Student: The target is a BLUF domain-containing protein from Brevundimonas.

Target sequence: MSGELERLIYASQATRDYPSLEAIAGIVEVSDRNNRQNGVTGALVLADGVFLQVLEGAAPDIELTLSRLLRDPRHTDLQVLQRHPVGFRQFEGWGLVGAALEPTRQSVMDELIGFAQADPDYVVDRVRTLVADQASREAGGRSNDSI

Starting minibinder: SLPKEFLEELEELFRFLKEKGLSRITIKFTLFGAFLSYLGDNYSNKEARELFEEVSDFVSEMFREVEKQ

The predicted pose of the binder on its target:
């Protein structure tokens, strides 16, 4: 019970303009460190001024993390979209890993919001793909450009 | 494609939620929930995802119209 793993999906509105992942790198780095210390793993997607986060951890750790997020002035209008028990972590190794979507992909964020309650596994799989693509773009521009 | 009657009712719901002062995220979550409820058992999740782009575009246009006023 106290060790039961949960996953939380929430969205919030940024209080300032963040045009890229680099613009939020400090937020991601601090959150990654804090989450690791508190047994929380997860990912963040930024698109069109909206943050969407997937967080994983024991229920008490998720509660403490959520209370800190509610006080963070870098966003507002936090909406919990889904919270449910899970059997394993999907973001092991990261307290927080991030992706930023190009403006032409705003419908992807709408999809994440729209399906968070109805199909959270689909949303998590989509977020995992987005963060993997982000990592490949940052690395692959020098090593792989054909596929 | 989605029936005109449904899209008209979705627009009516949008206007109601905007009038109540709800946030952009809350309005989107509510409207997309209404879409999935409308589909009910009549559509698979795959079919719902294929139709979702239409409802997302419709909702985005409604926000653009209101925010330009």
């Amino acid at each position: 019970m106290s060790g039961e793993l949960e996953r939380l999906i929430y969205a919030s509105q940024a209080t300032r303009d963040y045009p890229s992942l680099e613009a939020i790198a400090g937020i991601v780095e601090v959150s990654d460190r804090n989450n690791r210390q508190n047994g929380v793993t997860g990912a963040l997607v930024l698109a069109d001024g909206v943050f969407l986060q997937v967080l994983e951890g024991a229920a008490p750790d998720i509660e403490l993390t959520l209370s800190r997020l509610l006080r963070d002035p870098r966003h507002t209008d936090l909406q919990v979209l889904q919270r449910h028990p899970v059997g394993f972590r999907q973001f092991e190794g990261w307290g927080l890993v991030g992706a930023a979507l190009e403006p032409t992909r705003q419908s992807v964020m709408d999809e994440l919001i729209g399906f968070a309650q109805a199909d959270p596994d689909y949303v998590v799989d989509r977020v995992r793909t987005l963060v993997a693509d982000q990592a490949s773009r940052e690395a692959g521009g020098r090593s792989n450009d054909s596929i | 494609s989605l029936p005109k009657e449904f899209l008209e009712e979705l627009e009516e719901l949008f206007r109601f939620l905007k009038e109540k002062g709800l946030s952009r995220i809350t309005i989107k979550f509510t409207l997309f929930g209404a879409f999935l409820s409308y589909l009910g058992d009549n559509y698979s999740n795959k079919e719902a995802r294929e139709l979702f782009e239409e409802v997302s575009d419709f909702v985005s246009e409604m926000f653009r119209e209101v925010e330009k006023q």

Tutor: All structures and binding effects here are computed predictions, not measurements.

Student: Should I expect changing the binder's Phe32 to Ile to boost binding?

Tutor: No, expect a steep decline. Phe32, on the binder's second helix, rests against Asp110 and Gly114 on a target helix. With Ile, no reliable binding pose emerges. Glycine leaves room for a broad ring, which the shorter, branched Ile probably cannot fill.

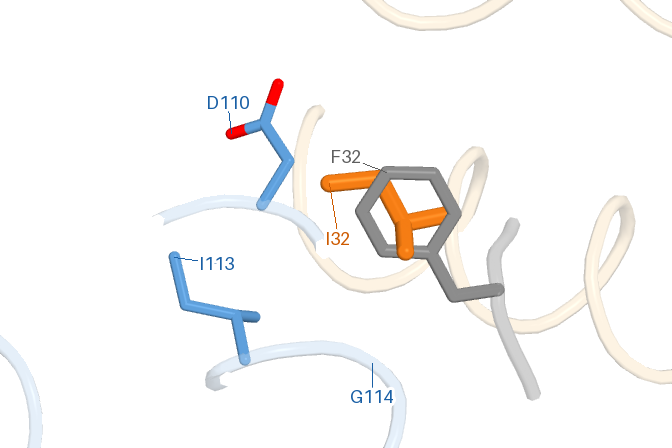
Phe32 to Ile near Asp110, Ile113 and Gly114, with the old side chain gray, the new one orange and target residues blue. Each close-up shows one of several predicted models, with close polar atoms joined by dashes; the text goes by what most predictions agree on, which may be fewer bonds.

Student: Does Lys28 to His, on the same binder helix, undermine the design?

Tutor: Yes, predicted binding drops sharply. Lys28 lies against the target's Asp110 and forms a salt bridge with it. His is shorter and mostly uncharged, which may be why the complex becomes uncertain.

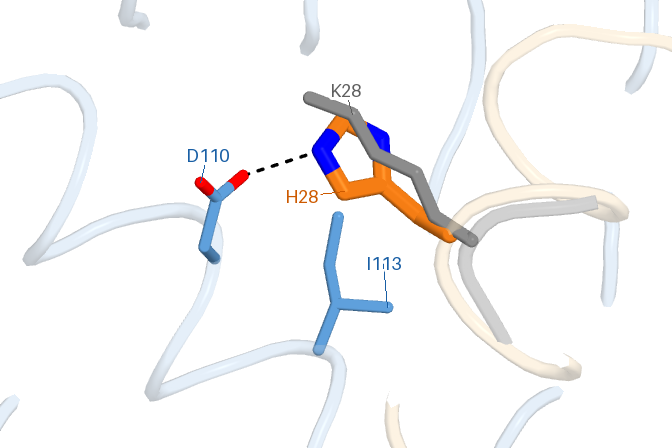
Lys28 to His, with the target's Asp110 and Ile113.

Student: True or false: Lys28 to Tyr plus Phe29 to Arg makes a weaker binder.

Tutor: True, much weaker in the prediction, with no dependable pose. Tyr cannot form the salt bridge, and Arg replaces a ring that touches the target's Leu81, Ile113 and Gln117. This step cannot separate their effects.

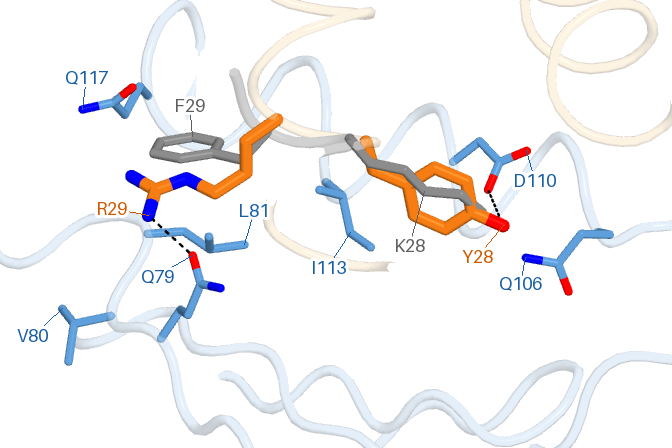
Lys28 to Tyr and Phe29 to Arg, with target residues including Leu81, Asp110, Ile113 and Gln117.

Student: Is Arg64 to Glu a gain or a loss?

Tutor: Seemingly neither; predicted binding is about level. On the binder's third helix, neither side chain keeps steady contact with the target, so reversing the charge appears to matter little. Arg64 stays.

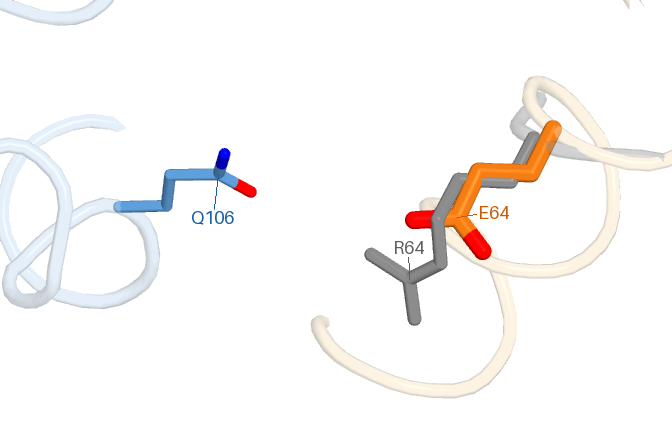
Arg64 to Glu, with the target's Gln106.

Student: Should I expect Lys28 to Leu to help?

Tutor: No, expect a large decline, without a trustworthy pose. Leu offers a greasy surface but no charge for the target's Asp110, suggesting that packing alone is insufficient here.

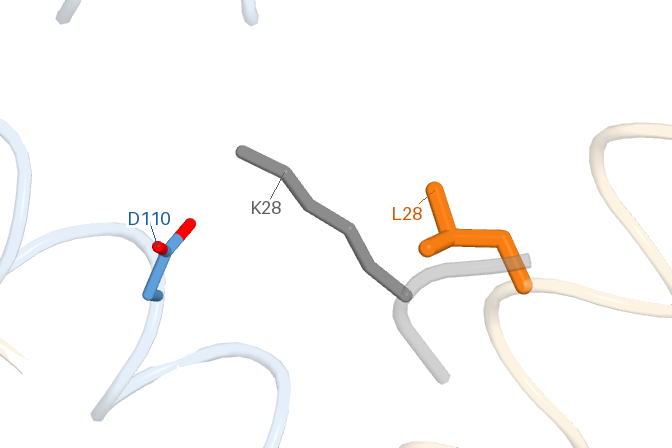
Lys28 to Leu near the target's Asp110, with the variant laid onto the earlier design's pose.

Student: Does Arg24 to Gln with Phe29 to Arg undercut what the binder does well?

Tutor: No, it builds on it: predicted binding improves, making this the best design so far. On the second helix, Arg24 only grazes the target's Gln13 and Asp48, whereas Gln24 hydrogen-bonds to Gln13. Arg29 gives up the target's Ile113 and Gln117, keeps Leu81 and hydrogen-bonds to Gln79, while the binder's Ser23 loses touch with the target's Asp77.

Polar partners seem to suit these glutamines on the target's strands, though neither change earns the credit alone. Arg29's presence here also hints that Tyr28 is the trouble in the earlier pair.

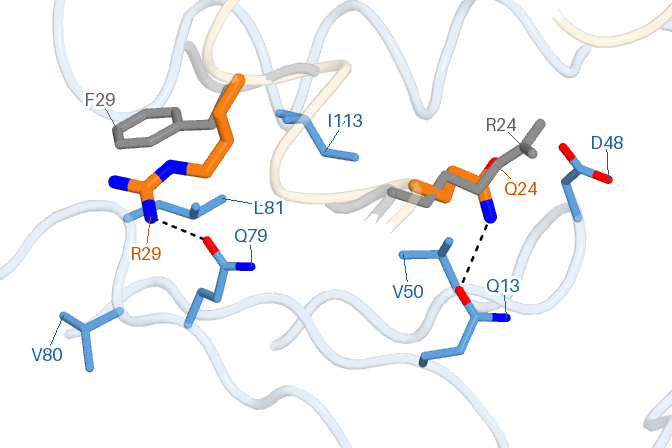
Arg24 to Gln and Phe29 to Arg, with target residues including Gln13, Asp48, Gln79 and Leu81.

Student: With those two carried forward, true or false: Lys28 to Phe weakens binding.

Tutor: True, the predicted loss is large, and the binder finds no convincing placement. An uncharged ring apparently cannot replace Lys's pairing with the target's Asp110.

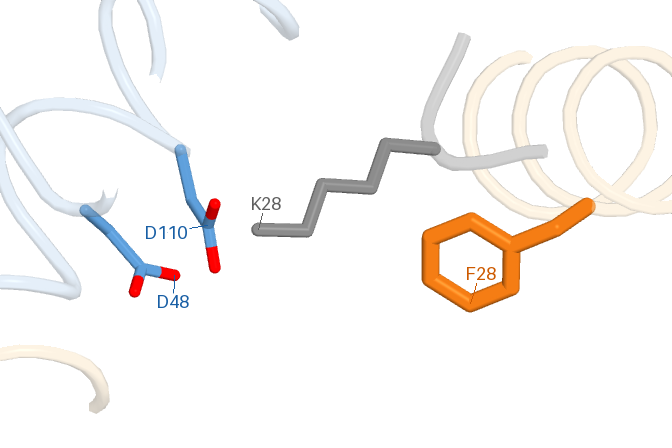
Lys28 to Phe, laid onto the earlier design's pose, with the target's Asp48 and Asp110.

Student: Would you call Ile25 to Thr a gain or a loss?

Tutor: A large predicted loss. Ile25, on the second helix, nestles against the target's strands at Ala11, Ser12, Gln13, Val50 and Gln79. Thr is smaller and more polar, probably filling that spot poorly, and the pose becomes unreliable.

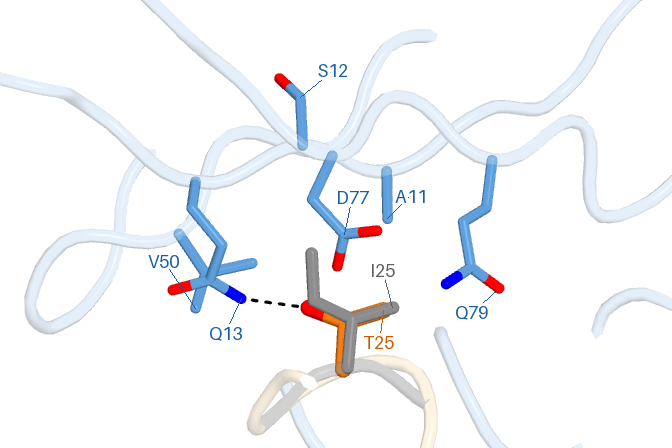
Ile25 to Thr, with target residues including Ala11, Ser12, Gln13, Val50 and Gln79.

Student: Should I expect a boost from Ala48 to Lys in the binder?

Tutor: Yes, a boost is likely, and this becomes the best design so far. Both residues, on the third helix, touch the target's Phe115, while the binder's Phe52 loses contact with the target's Gly114. Lys may cover the ring better, or its charge may suit this acidic region, but it shows no salt bridge and the contacts don't settle why.

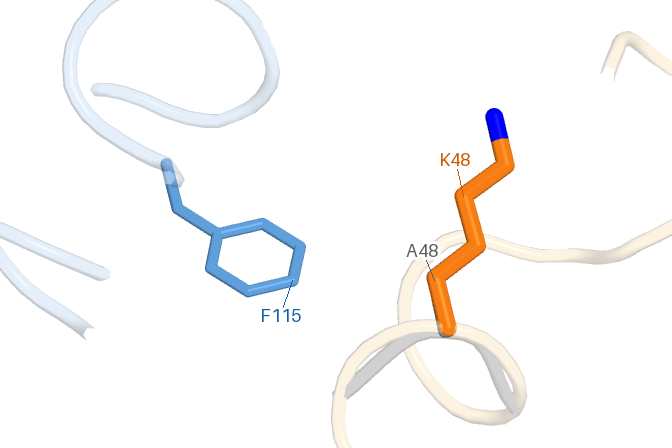
Ala48 to Lys, with the target's Phe115.

Student: Keeping Lys48, does Arg29 to Glu undermine the design?

Tutor: Yes, heavily, by prediction. Arg29's contacts with the target's Gln79 and Leu81 vanish. Glu instead touches the target's Tyr122 and forms a salt bridge with its Arg126. Such different partners suggest the binder has shifted, and the new bridge does not compensate.

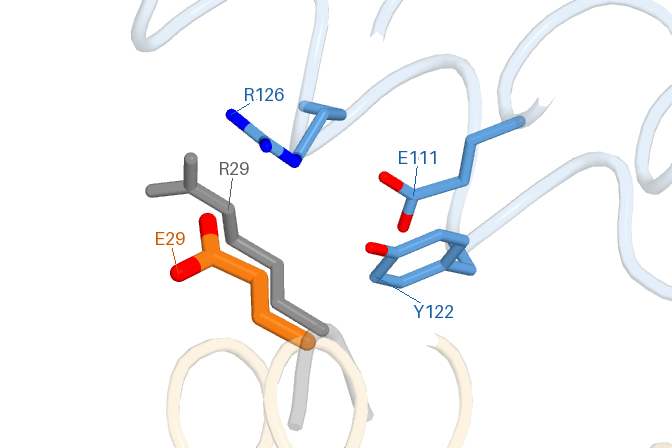
Arg29 to Glu near the target's Glu111, Tyr122 and Arg126, with the old binder laid onto the new pose.

Student: True or false: Ile25 to Ser makes a weaker binder.

Tutor: True, it is modelled as far weaker. Ile's packing against the target's Ala11, Ser12 and Gln79 gives way to a Val50 contact and a backbone hydrogen bond with Gln13. The binder's Ser23 and Thr26 pick up the target's Asp77, but Gln24 loses its hydrogen bond. Nonpolar bulk seems worth more here than the added polar contacts.

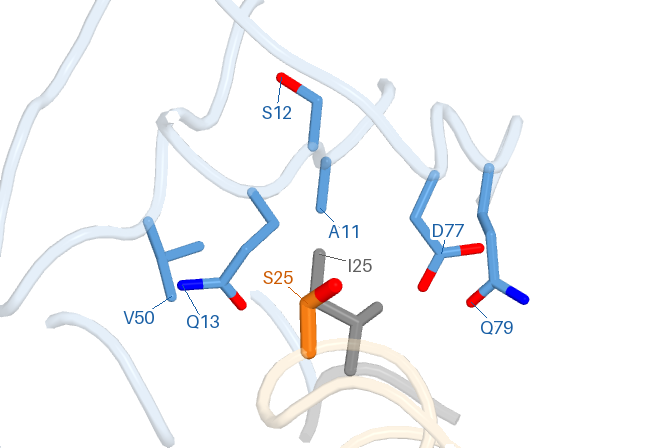
Ile25 to Ser, with target residues including Ala11, Gln13, Val50, Asp77 and Gln79.

Student: Is Arg49 to His with Phe52 to Tyr a gain or a loss?

Tutor: Seemingly a large loss for predicted binding. Both sit on the third helix. Arg49 lies against the target's Phe115 and Tyr122 and forms a salt bridge with Asp119; His retains only Tyr122. Tyr52 preserves Phe's contacts with the target's Asp110, Glu111 and Phe115, adding a hydrogen bond to Asp110's backbone. That points toward His49, though neither change is isolated.

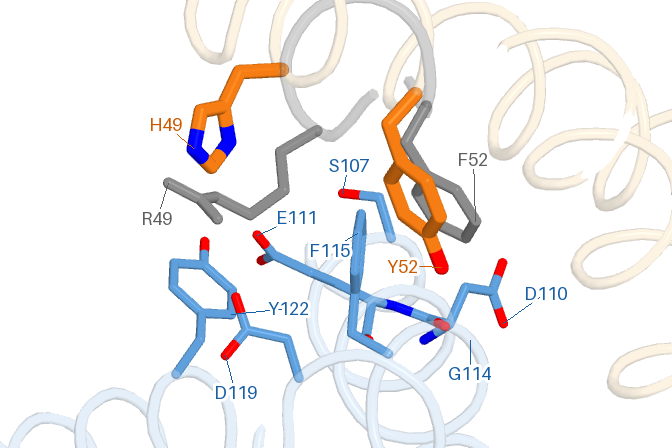
Arg49 to His and Phe52 to Tyr, with target residues including Asp110, Phe115, Asp119 and Tyr122.

Student: Should I expect Lys28 to Arg to strengthen binding?

Tutor: No, expect a steep decline. Arg keeps the salt bridge with the target's Asp110 but loses Lys's packing against it. Charge alone is apparently not enough; the slimmer tip of Lys may fit better.

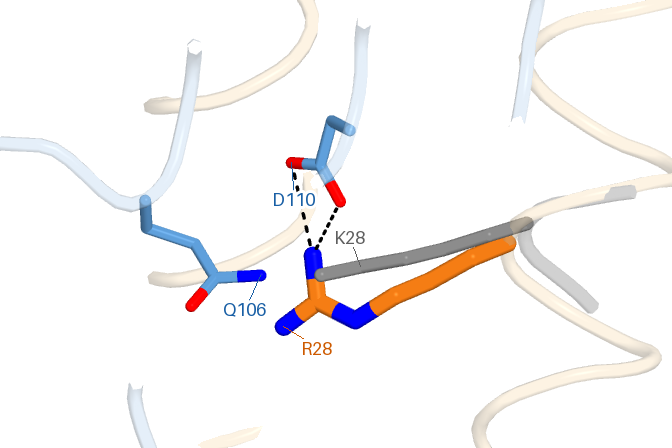
Lys28 to Arg, with the target's Gln106 and Asp110.

Student: Does Phe52 to Ala undermine the best design so far?

Tutor: Yes, predicted binding falls a long way. Ala still touches the target's Phe115 but not Asp110 or Glu111, and the binder's Ser56 loses its hydrogen bond to Asp110. The binder's Gln24 and Lys28 gain contacts, yet these seem a poor trade for a ring spanning the target helix.

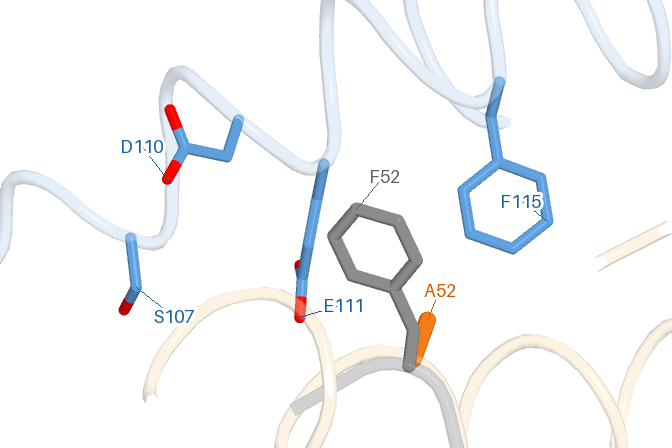
Phe52 to Ala, with the target's Ser107, Asp110, Glu111 and Phe115.

Student: True or false: Ile25 to Thr plus Arg49 to Lys weakens binding.

Tutor: True, and greatly, in the prediction. Thr25 trades Ile's packing for a hydrogen bond to the target's Gln13, while the binder's Gln24 loses its own. Lys49 keeps all of Arg's contacts, including the salt bridge. Thr25 fares badly by itself, so it is the likelier cause, leaving Lys49's effect open.

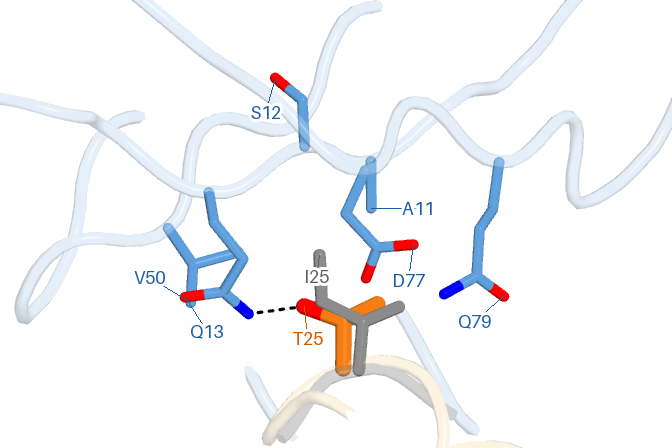
Ile25 to Thr, with target residues including Ala11, Ser12, Gln13 and Gln79.

Student: In your view, is Phe52 to Lys a gain or a loss?

Tutor: A predicted loss, though milder than with Ala. Lys keeps the target's Phe115 and forms a salt bridge with Asp119, but leaves Asp110 and Glu111. Despite some new packing elsewhere, the binder's Arg49 comes off the target's Phe115 and Tyr122, and Ser56 loses its hydrogen bond. The ring may help hold those neighbours in place.

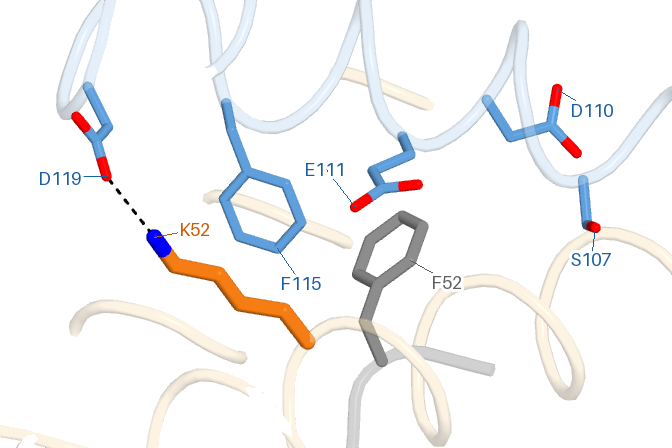
Phe52 to Lys, with target residues including Asp110, Glu111, Phe115 and Asp119.

Student: Should I expect Asn45 to Asp with Lys48 to Glu to boost binding?

Tutor: No, expect a decline. On the third helix, Asn45 brushes the target's Phe115, Ala118 and Asp119, and Lys48 rests on Phe115. Neither replacement keeps a steady contact. Repulsion from Asp119 is plausible, but the blame cannot be divided between the changes.

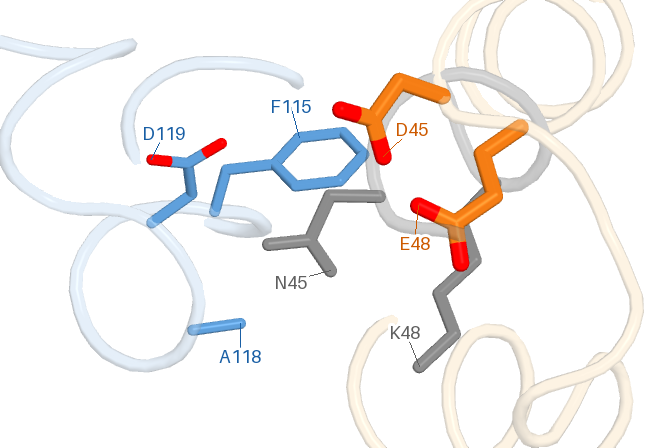
Asn45 to Asp and Lys48 to Glu, with the target's Phe115, Ala118 and Asp119.

Student: Which design comes out best overall?

Tutor: The one carrying Arg24 to Gln, Phe29 to Arg and Ala48 to Lys. It is predicted to bind far better than the start, with a confidently modelled interface.

Final sequence: SLPKEFLEELEELFRFLKEKGLSQITIKRTLFGAFLSYLGDNYSNKEKRELFEEVSDFVSEMFREVEKQ

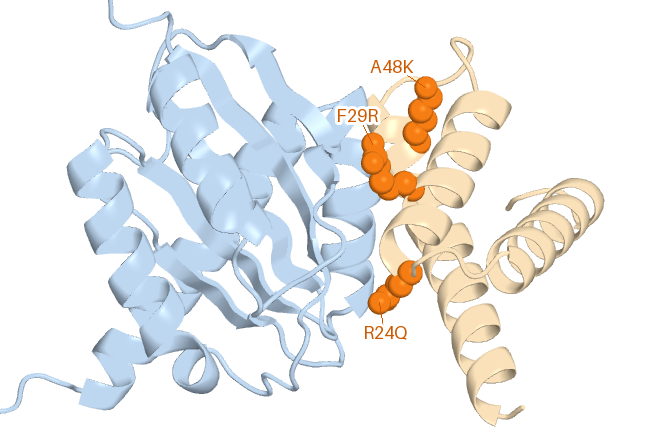
The whole final complex, with the target pale blue, the binder pale orange and side chains that differ from the start as orange spheres.

Student: What does this target want from a binder?

Tutor: Against the target's strands, the predictions favor nonpolar bulk at binder position 25, as Ile provides, flanked by the hydrogen-bonding pair Gln24 and Arg29, which reach the target's Gln13 and Gln79.

Along the target helix, they favor Lys specifically at binder position 28 for Asp110, and aromatic rings at 32 and 52. Long, positive side chains suit positions 48 and 49 near the target's Phe115, with Arg49 also pairing with Asp119. The binder's Thr26, Leu36 and Ser56 add contacts, though no step tests them.

The predictions argue against replacing Lys28, even with Arg, putting small polar residues at 25, removing either ring, or adding acids at 29 or at 45 and 48 together. A new hydrogen bond or salt bridge is not expected to pay off here if it costs the packing that seats the binder.